# Fitting a minibinder to a molybdopterin oxidoreductase

Our starting design was a 71-residue minibinder that sat with a strand, its neighboring loops and its second helix against a molybdopterin oxidoreductase from Bacillota, possibly just one domain of that protein. Every structure and binding effect here was computed, and none was measured.

The target: MKELVCIVCPNGCAMMIEEMGTSIKVSGNQCKRGEEFAVSEMIHPMRTICSTVKTNFPKVPVLPVRVSEEIPKDKISDVMREINKMVVTKPISIGDVIIENVLGLNVNIIATSNILKE

The starting binder: RKYSKREVKAFKEVIREAWKRGDYPSVFLQRDYYGSDIMLLMAEIMARLSRFKTKEELDAYLDERFKPYVQ

Predicted starting complex, target first:
Amino acid sequence: MKELVCIVCPNGCAMMIEEMGTSIKVSGNQCKRGEEFAVSEMIHPMRTICSTVKTNFPKVPVLPVRVSEEIPKDKISDVMREINKMVVTKPISIGDVIIENVLGLNVNIIATSNILKE
Amino acid sequence: RKYSKREVKAFKEVIREAWKRGDYPSVFLQRDYYGSDIMLLMAEIMARLSRFKTKEELDAYLDERFKPYVQ
């Protein structure tokens, strides 16, 4: 029996996971998405993330970005280190690639806002 | 998509904490994109936090931006 805290939203629901032969029983979840997260966590944890990257524009100190695809949970810290090394120095449009193929994961870091063009 | 009042309150608290620290922390969500609209909204707000001088200004902004997402 395993204890797990849901990260689907900031509420952090406490859950219990029990393996029962070939099935998995989840309790303590407050929604279906929490149950699905618990099952995924037992098999192969993957995450999508959204973040910000630094800019040298005084009016816009950070630019919203996201990963183009989900990444392994155990790679999130490394990806965040790569994002935190970057400084955007040119006007960037929504959809532009900030970091191509980050850490060789076949995932890009892409801009999600036109805030630099406002 | 819509979110419960509890969920929206939790999203707002994450933003308030970032604003108080003057820090722009990453927003992490599950792989199923939880509603990519809310994930993108959170990041957009984070990019604008330096505009607010008082808690009252921030709270008014948060109330307006989250209104379409509350059940």

On the binder's strand, S26 hydrogen-bonded to target S51. In the loops, Y24 rested on target P61 and V62, Q30 made a backbone hydrogen bond with target T48, and Y33 lay against target T48 and R66. Along the helix, M39 met target C50, L40 met target T112, A43 and A47 covered target P64, and E44 and R48 reached target S113 and E118, respectively.

A script chose the mutations. Each trial was built on, and compared with, the best design so far, which I'll call the working design.

## Trial 1: R48L

Binder R48 lay against target I115 and formed a salt bridge with target E118. We made it leucine, and the direction of predicted binding was downward. The variant could not be placed reliably on the target. Leucine might suit I115, but it has no charge to offer E118, which probably mattered. We kept the starting design.

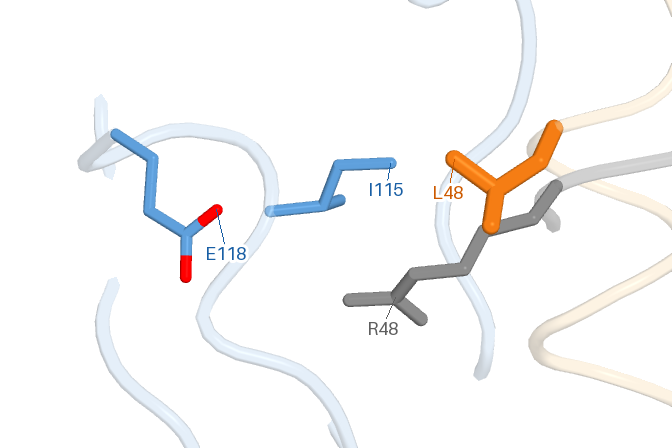
R48L beside target I115 and E118, with the old side chain gray, the new one orange and target residues blue. Throughout, dashed lines are the polar contacts of just the one model drawn; the discussion ignores those that don't recur across predictions.

## Trial 2: R1I and Y33A

Binder R1 had no lasting contact, while Y33 lay on target T48 and R66. With R1I and Y33A, the modelled interaction kept about the strength of the working design. The alanine touched target V8, and binder Y34 found target P10, so the loop apparently had other ways to settle. Neither mutation was kept.

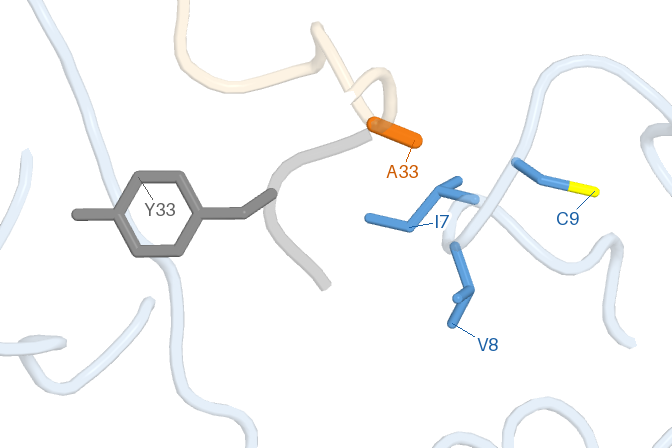
Y33A near target I7, V8 and C9, with the old binder overlaid on the new pose.

## Trial 3: P25N

Binder P25 sat just before the strand, without a regular partner on the target. Introducing P25N improved the predicted affinity. The asparagine hydrogen-bonded to target T52 and N84, while binder Y33 left target T48. Proline cannot donate hydrogen bonds, so an amide plausibly put an idle position to use. This became the working design.

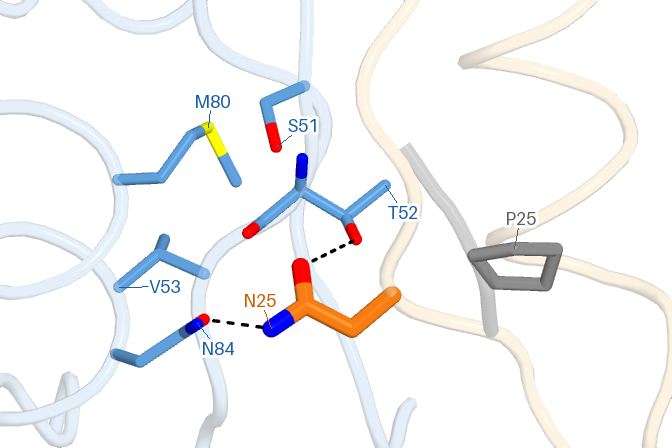
P25N among target S51, T52, V53, M80 and N84, with the old binder overlaid on the new pose.

## Trial 4: L29Q and D32Q

On the binder's strand, L29 rested against target I49, while loop residue D32 had no stable contact. Both became glutamine, and predicted binding went down.

The pose shifted. Binder Q29 met target M80 and N84, Q32 met target I49 and the C50 backbone, and backbone hydrogen bonds with target S51 and T52 were lost. The new amides may have drawn the strand out of alignment, though we cannot separate their effects. Both were dropped.

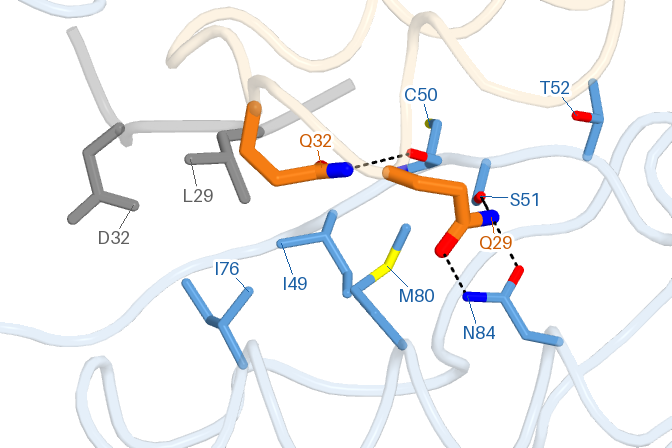
L29Q and D32Q near target I49, C50, M80 and N84, with the old binder overlaid on the new pose.

## Trial 5: E44Q and A47M

In the binder's second helix, E44 hydrogen-bonded to target S113, and A47 nestled against target V62 and P64. With E44Q and A47M, the computed interaction lost a great deal of strength, and no dependable pose emerged. Methionine may have been too bulky for the alanine's niche, but the lost charge could also have contributed. We kept neither.

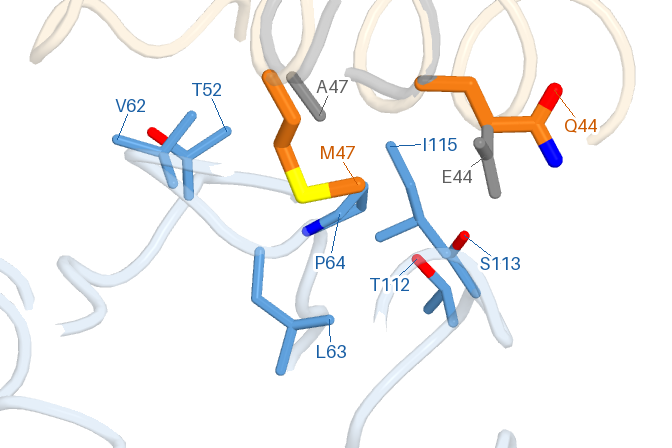
E44Q and A47M near target V62, P64 and S113, with the variant overlaid on the earlier design's pose.

## Trial 6: Y33P

Binder Y33 now lay against target C9 and P10. Introducing Y33P roughly conserved the predicted affinity. The proline and binder D32 both met target I7, while contacts with target T48, I49 and C50 were lost. Gains and losses may have balanced, or the ring simply contributed little. The working design stood.

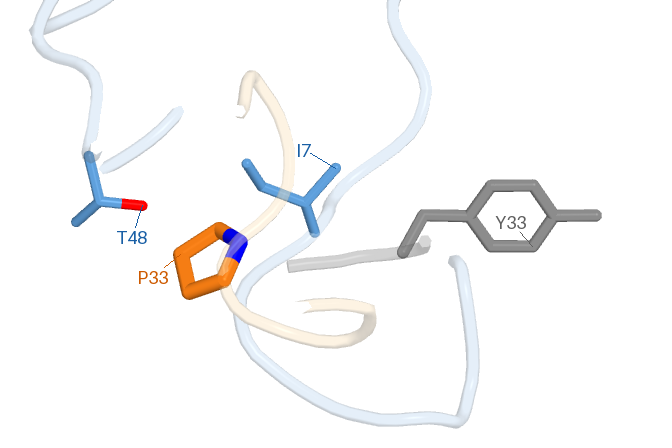
Y33P near target I7 and T48, with the old binder overlaid on the new pose.

## Trial 7: A43V

Binder A43 touched target P64 from the second helix. With valine there, predicted binding moved in neither direction. The larger side chain also reached target C50 and S51, but nearby hydrogen bonds were reshuffled, and binder N25 lost its bond to target T52. That rearrangement perhaps offset the added packing. Alanine stayed.

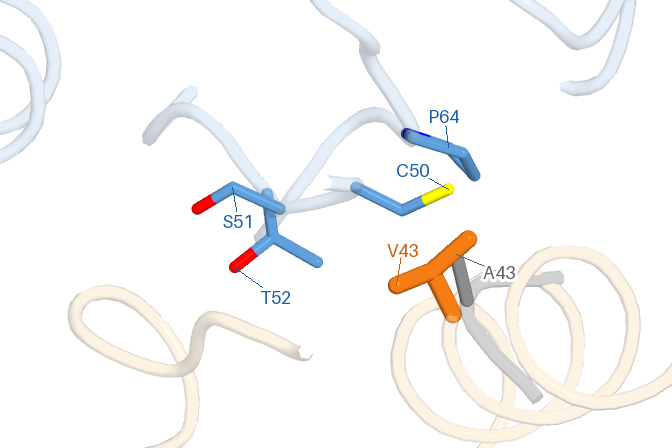
A43V with target C50, S51, T52 and P64.

## Trial 8: F28P and R51Y

Binder F28 lay against target C50, their backbones hydrogen-bonded, while binder R51 only grazed target I115. With F28P and R51Y, the modelled interaction lost strength.

The proline scarcely reached target C50, the tyrosine brushed target K59, V60 and I115, and backbone bonds with target T48, C50 and S51 disappeared. Proline lacks the amide hydrogen used in strand pairing, making it a reasonable suspect, but this pair could not assign the blame. Both were discarded.

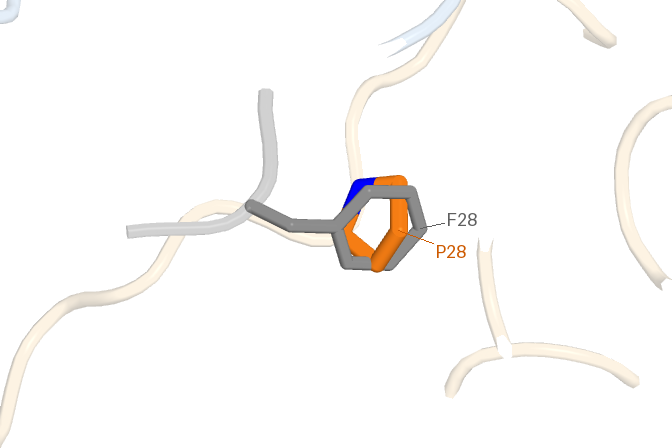
F28P, with the old binder overlaid on the new pose and no target residue close enough to draw.

## Trial 9: I15A

Binder I15 belonged to the first helix and had no persistent contact with the target. Introduced into the binder, I15A gave a better predicted affinity. The alanine made no lasting contact either, and binder N25 lost its hydrogen bond to target N84, so the contacts do not explain the gain. We carried I15A forward with P25N.

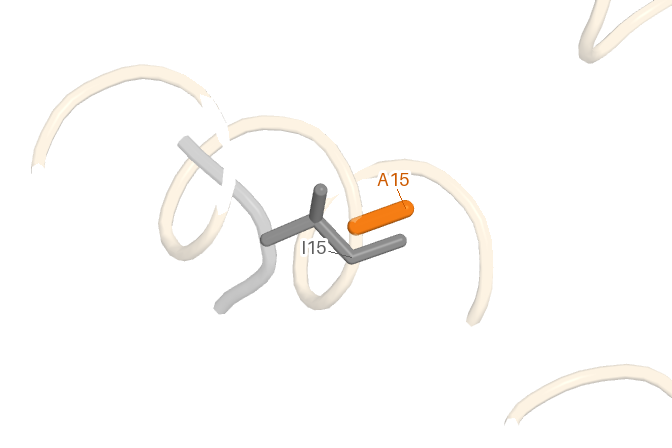
I15A, with no target residue near enough to show.

## Trial 10: L29M and R31Q

Binder L29 touched target I49 and I76, and binder R31 leaned on target I7. For L29M with R31Q, predicted binding stayed about level. Methionine kept the leucine's partners and added target R47, while glutamine let go of target I7. One hydrophobic side chain seemed able to stand in for another on the strand. Neither mutation was adopted.

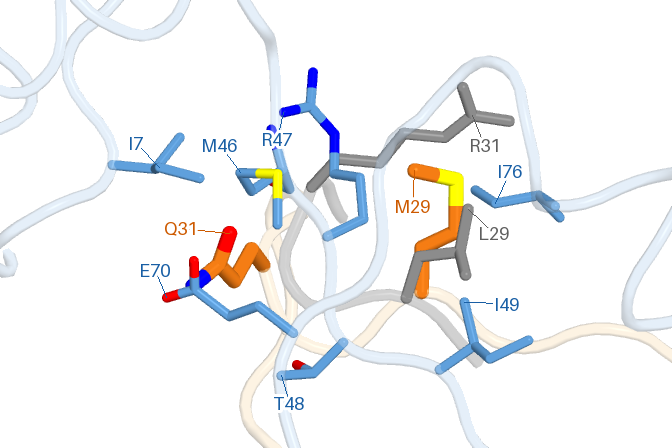
L29M and R31Q near target I7, R47, I49 and I76.

## Trial 11: M46N

Binder M46, in the second helix, only skimmed target T52 and V62. The M46N variant's computed interaction was weaker than the working design's. Asparagine skimmed the same residues, so the contacts offer no explanation. A short polar side chain may have supported the helix or the binder's core less well. We kept methionine.

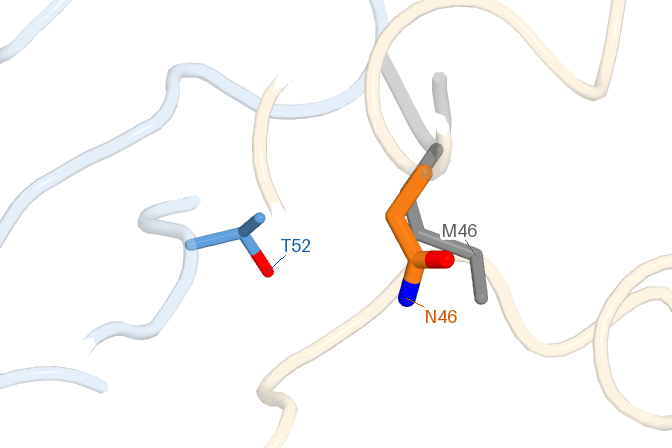
M46N beside target T52.

## Trial 12: A47R

Binder A47 sat against target V62 and P64. Introducing A47R severely compromised the predicted affinity. The binder took a different pose, in which the arginine had no steady partner. This hydrophobic patch probably had no room for a long, charged side chain, and crowding would also fit the earlier variant containing A47M. Alanine remained.

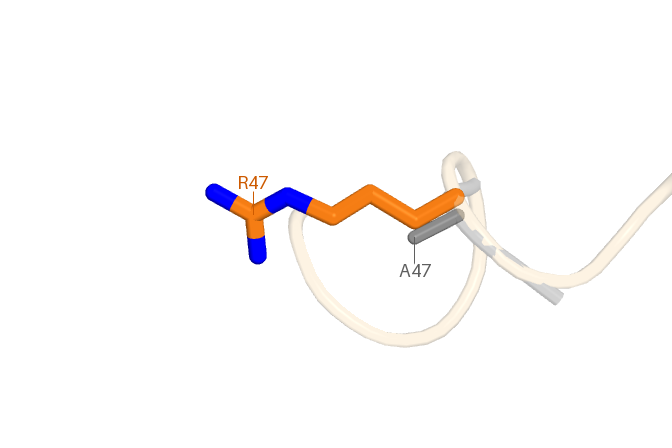
A47R, with the old binder overlaid on the new pose and no target residue within drawing range.

## Trial 13: S36P

Binder S36 lay early in the second helix, with no regular target contact. When it became proline, predicted binding showed no clear change. Proline did not engage the target either, and helices often tolerate it near their start, which may be why it cost nothing apparent. It was not carried forward.

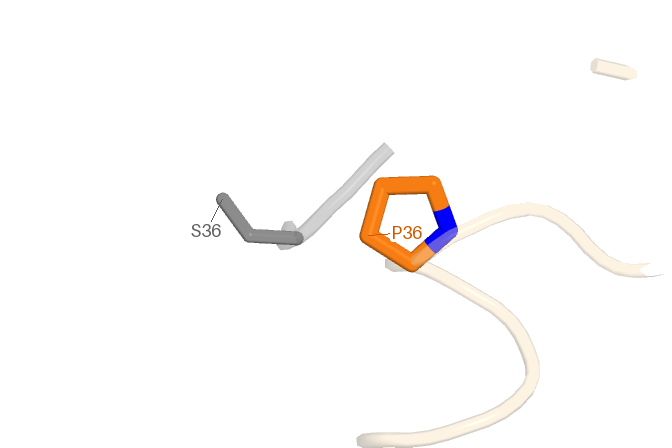
S36P, with no target residue close enough to appear.

## Trial 14: Y34F

Binder loop residue Y34 lightly brushed target P10. With Y34F, the modelled interaction held roughly its previous strength. Phenylalanine had no consistent contact; binder L29 also left target I76, and Q30 lost a hydrogen bond to target T48. The tyrosine hydroxyl appeared dispensable, but the working design stayed as it was.

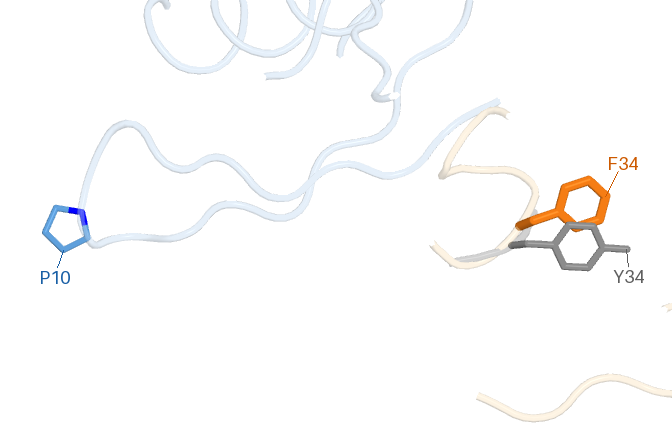
Y34F beside target P10.

## Trial 15: Y33T

By now, binder Y33 lay along target I7 through P10, pairing its backbone with that of I7. Introducing Y33T left the expected affinity about the same. Threonine held none of those contacts, and binder Q30 lost a hydrogen bond to target T48. As with alanine and proline here, the result suggested that this loop contact added little. We did not keep it.

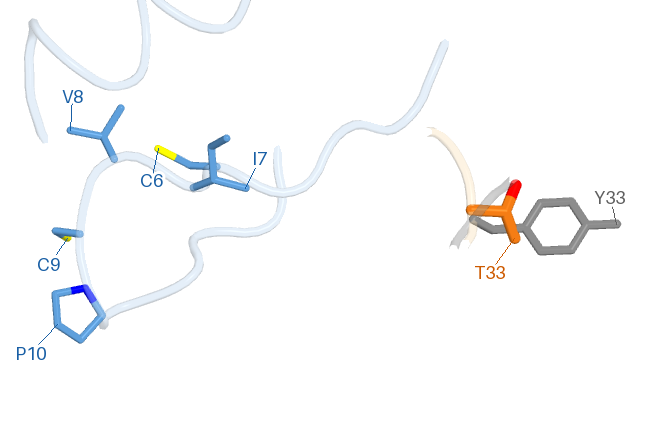
Y33T alongside target C6, I7, V8, C9 and P10.

## Trial 16: R31N and E44D

Binder R31 rested on target I7, and E44 hydrogen-bonded to target S113. With R31N and E44D, the direction of predicted binding was upward.

The asparagine had no settled contact, and the aspartate only grazed target P64 and S113. However, binder R48 now hydrogen-bonded to target S113, S26 bonded to target T52, and M39 reached target I49. The shorter acid may have made room for R48 while preserving the charge, though neither mutation was tested alone. Both joined the working design.

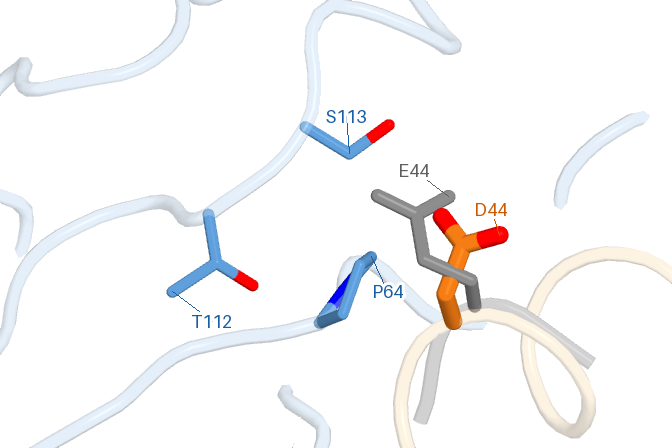
E44D near target P64, T112 and S113.

## Trial 17: R51Y

Binder R51 made only glancing contact with target I115. With R51Y alone, the computed interaction lost strength against the working design. Tyrosine merely brushed target K59, V60 and I115, and binder R48 lost its bond to target S113. The ring apparently offered too little to replace arginine, so it may also have contributed to the loss in trial 8. Arginine stayed.

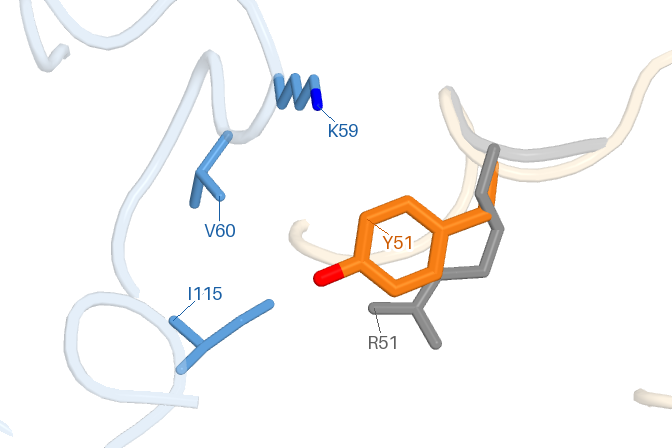
R51Y near target K59, V60 and I115, with the old binder overlaid on the new pose.

## Trial 18: S26A and Q30L

Binder S26 hydrogen-bonded to target T52, and Q30 to target T48, each through both backbone and side chain. Introduced together, S26A and Q30L improved the predicted affinity.

The backbone bonds survived, and leucine spread across target T48, I49 and C50. Binder N25 regained its bond to target T52 and F28 settled against target C50, while L29 and M39 lost some packing. Hydrophobic coverage may have been worth more than the two polar side chains, though the credit belongs to the pair. Both were kept.

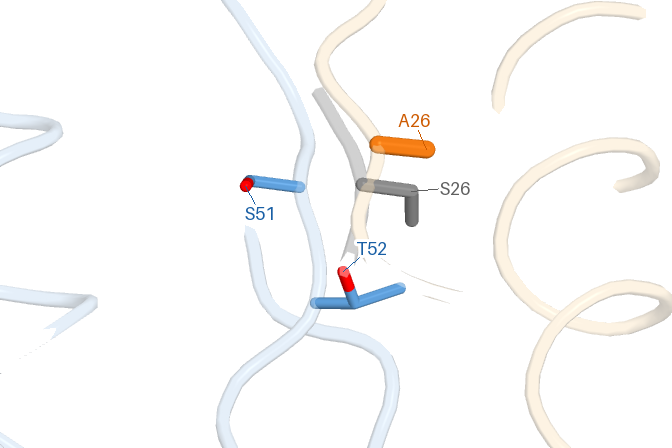
S26A beside target S51 and T52.

## What this target wants from a binder

The best design came from trial 18 and carried I15A, P25N, S26A, Q30L, R31N and E44D. Its predicted binding was far better than the starting design's, and its interface was modelled with confidence.

Its sequence: RKYSKREVKAFKEVAREAWKRGDYNAVFLLNDYYGSDIMLLMADIMARLSRFKTKEELDAYLDERFKPYVQ

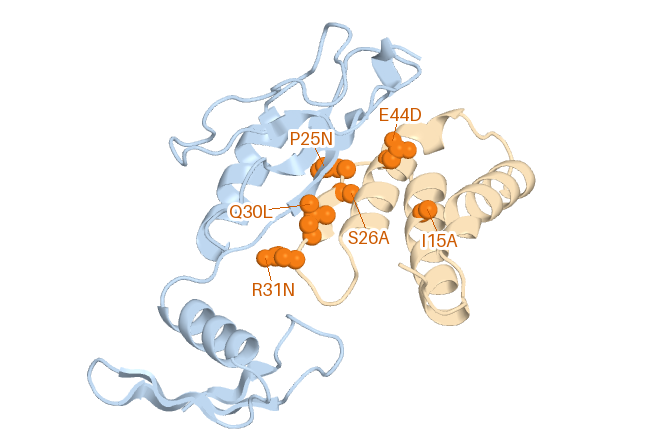
The whole final complex, with the target pale blue, the binder pale orange and side chains that differ from the start as orange spheres.

The predictions favor a binder that pairs its backbone at positions 26, 28 and 30 with target T52, C50 and T48. Around that pairing, they favor hydrophobic side chains: binder Y24 on target P61 and V62, V27 on target I49 and M80, and F28 and L30 over target C50. Small amides suit the ends, where binder N25 bonded to target T52 and, in the final model, N31 to the target T48 backbone.

On the binder's helix, they favor a small residue at 47 against target V62 and P64, an acid at 44 near target S113, and arginine at 48 for target I115 and E118. They also prefer alanine at 15, for reasons the contacts did not reveal, while binder positions 33, 34 and 36 tolerated change without benefit.

The predictions argue against bulk at binder 47, removing the charge at 48, asparagine at 46 and tyrosine at 51. Less certainly, because these came in paired mutations, they also discourage proline or glutamine in place of the strand's hydrophobic residues.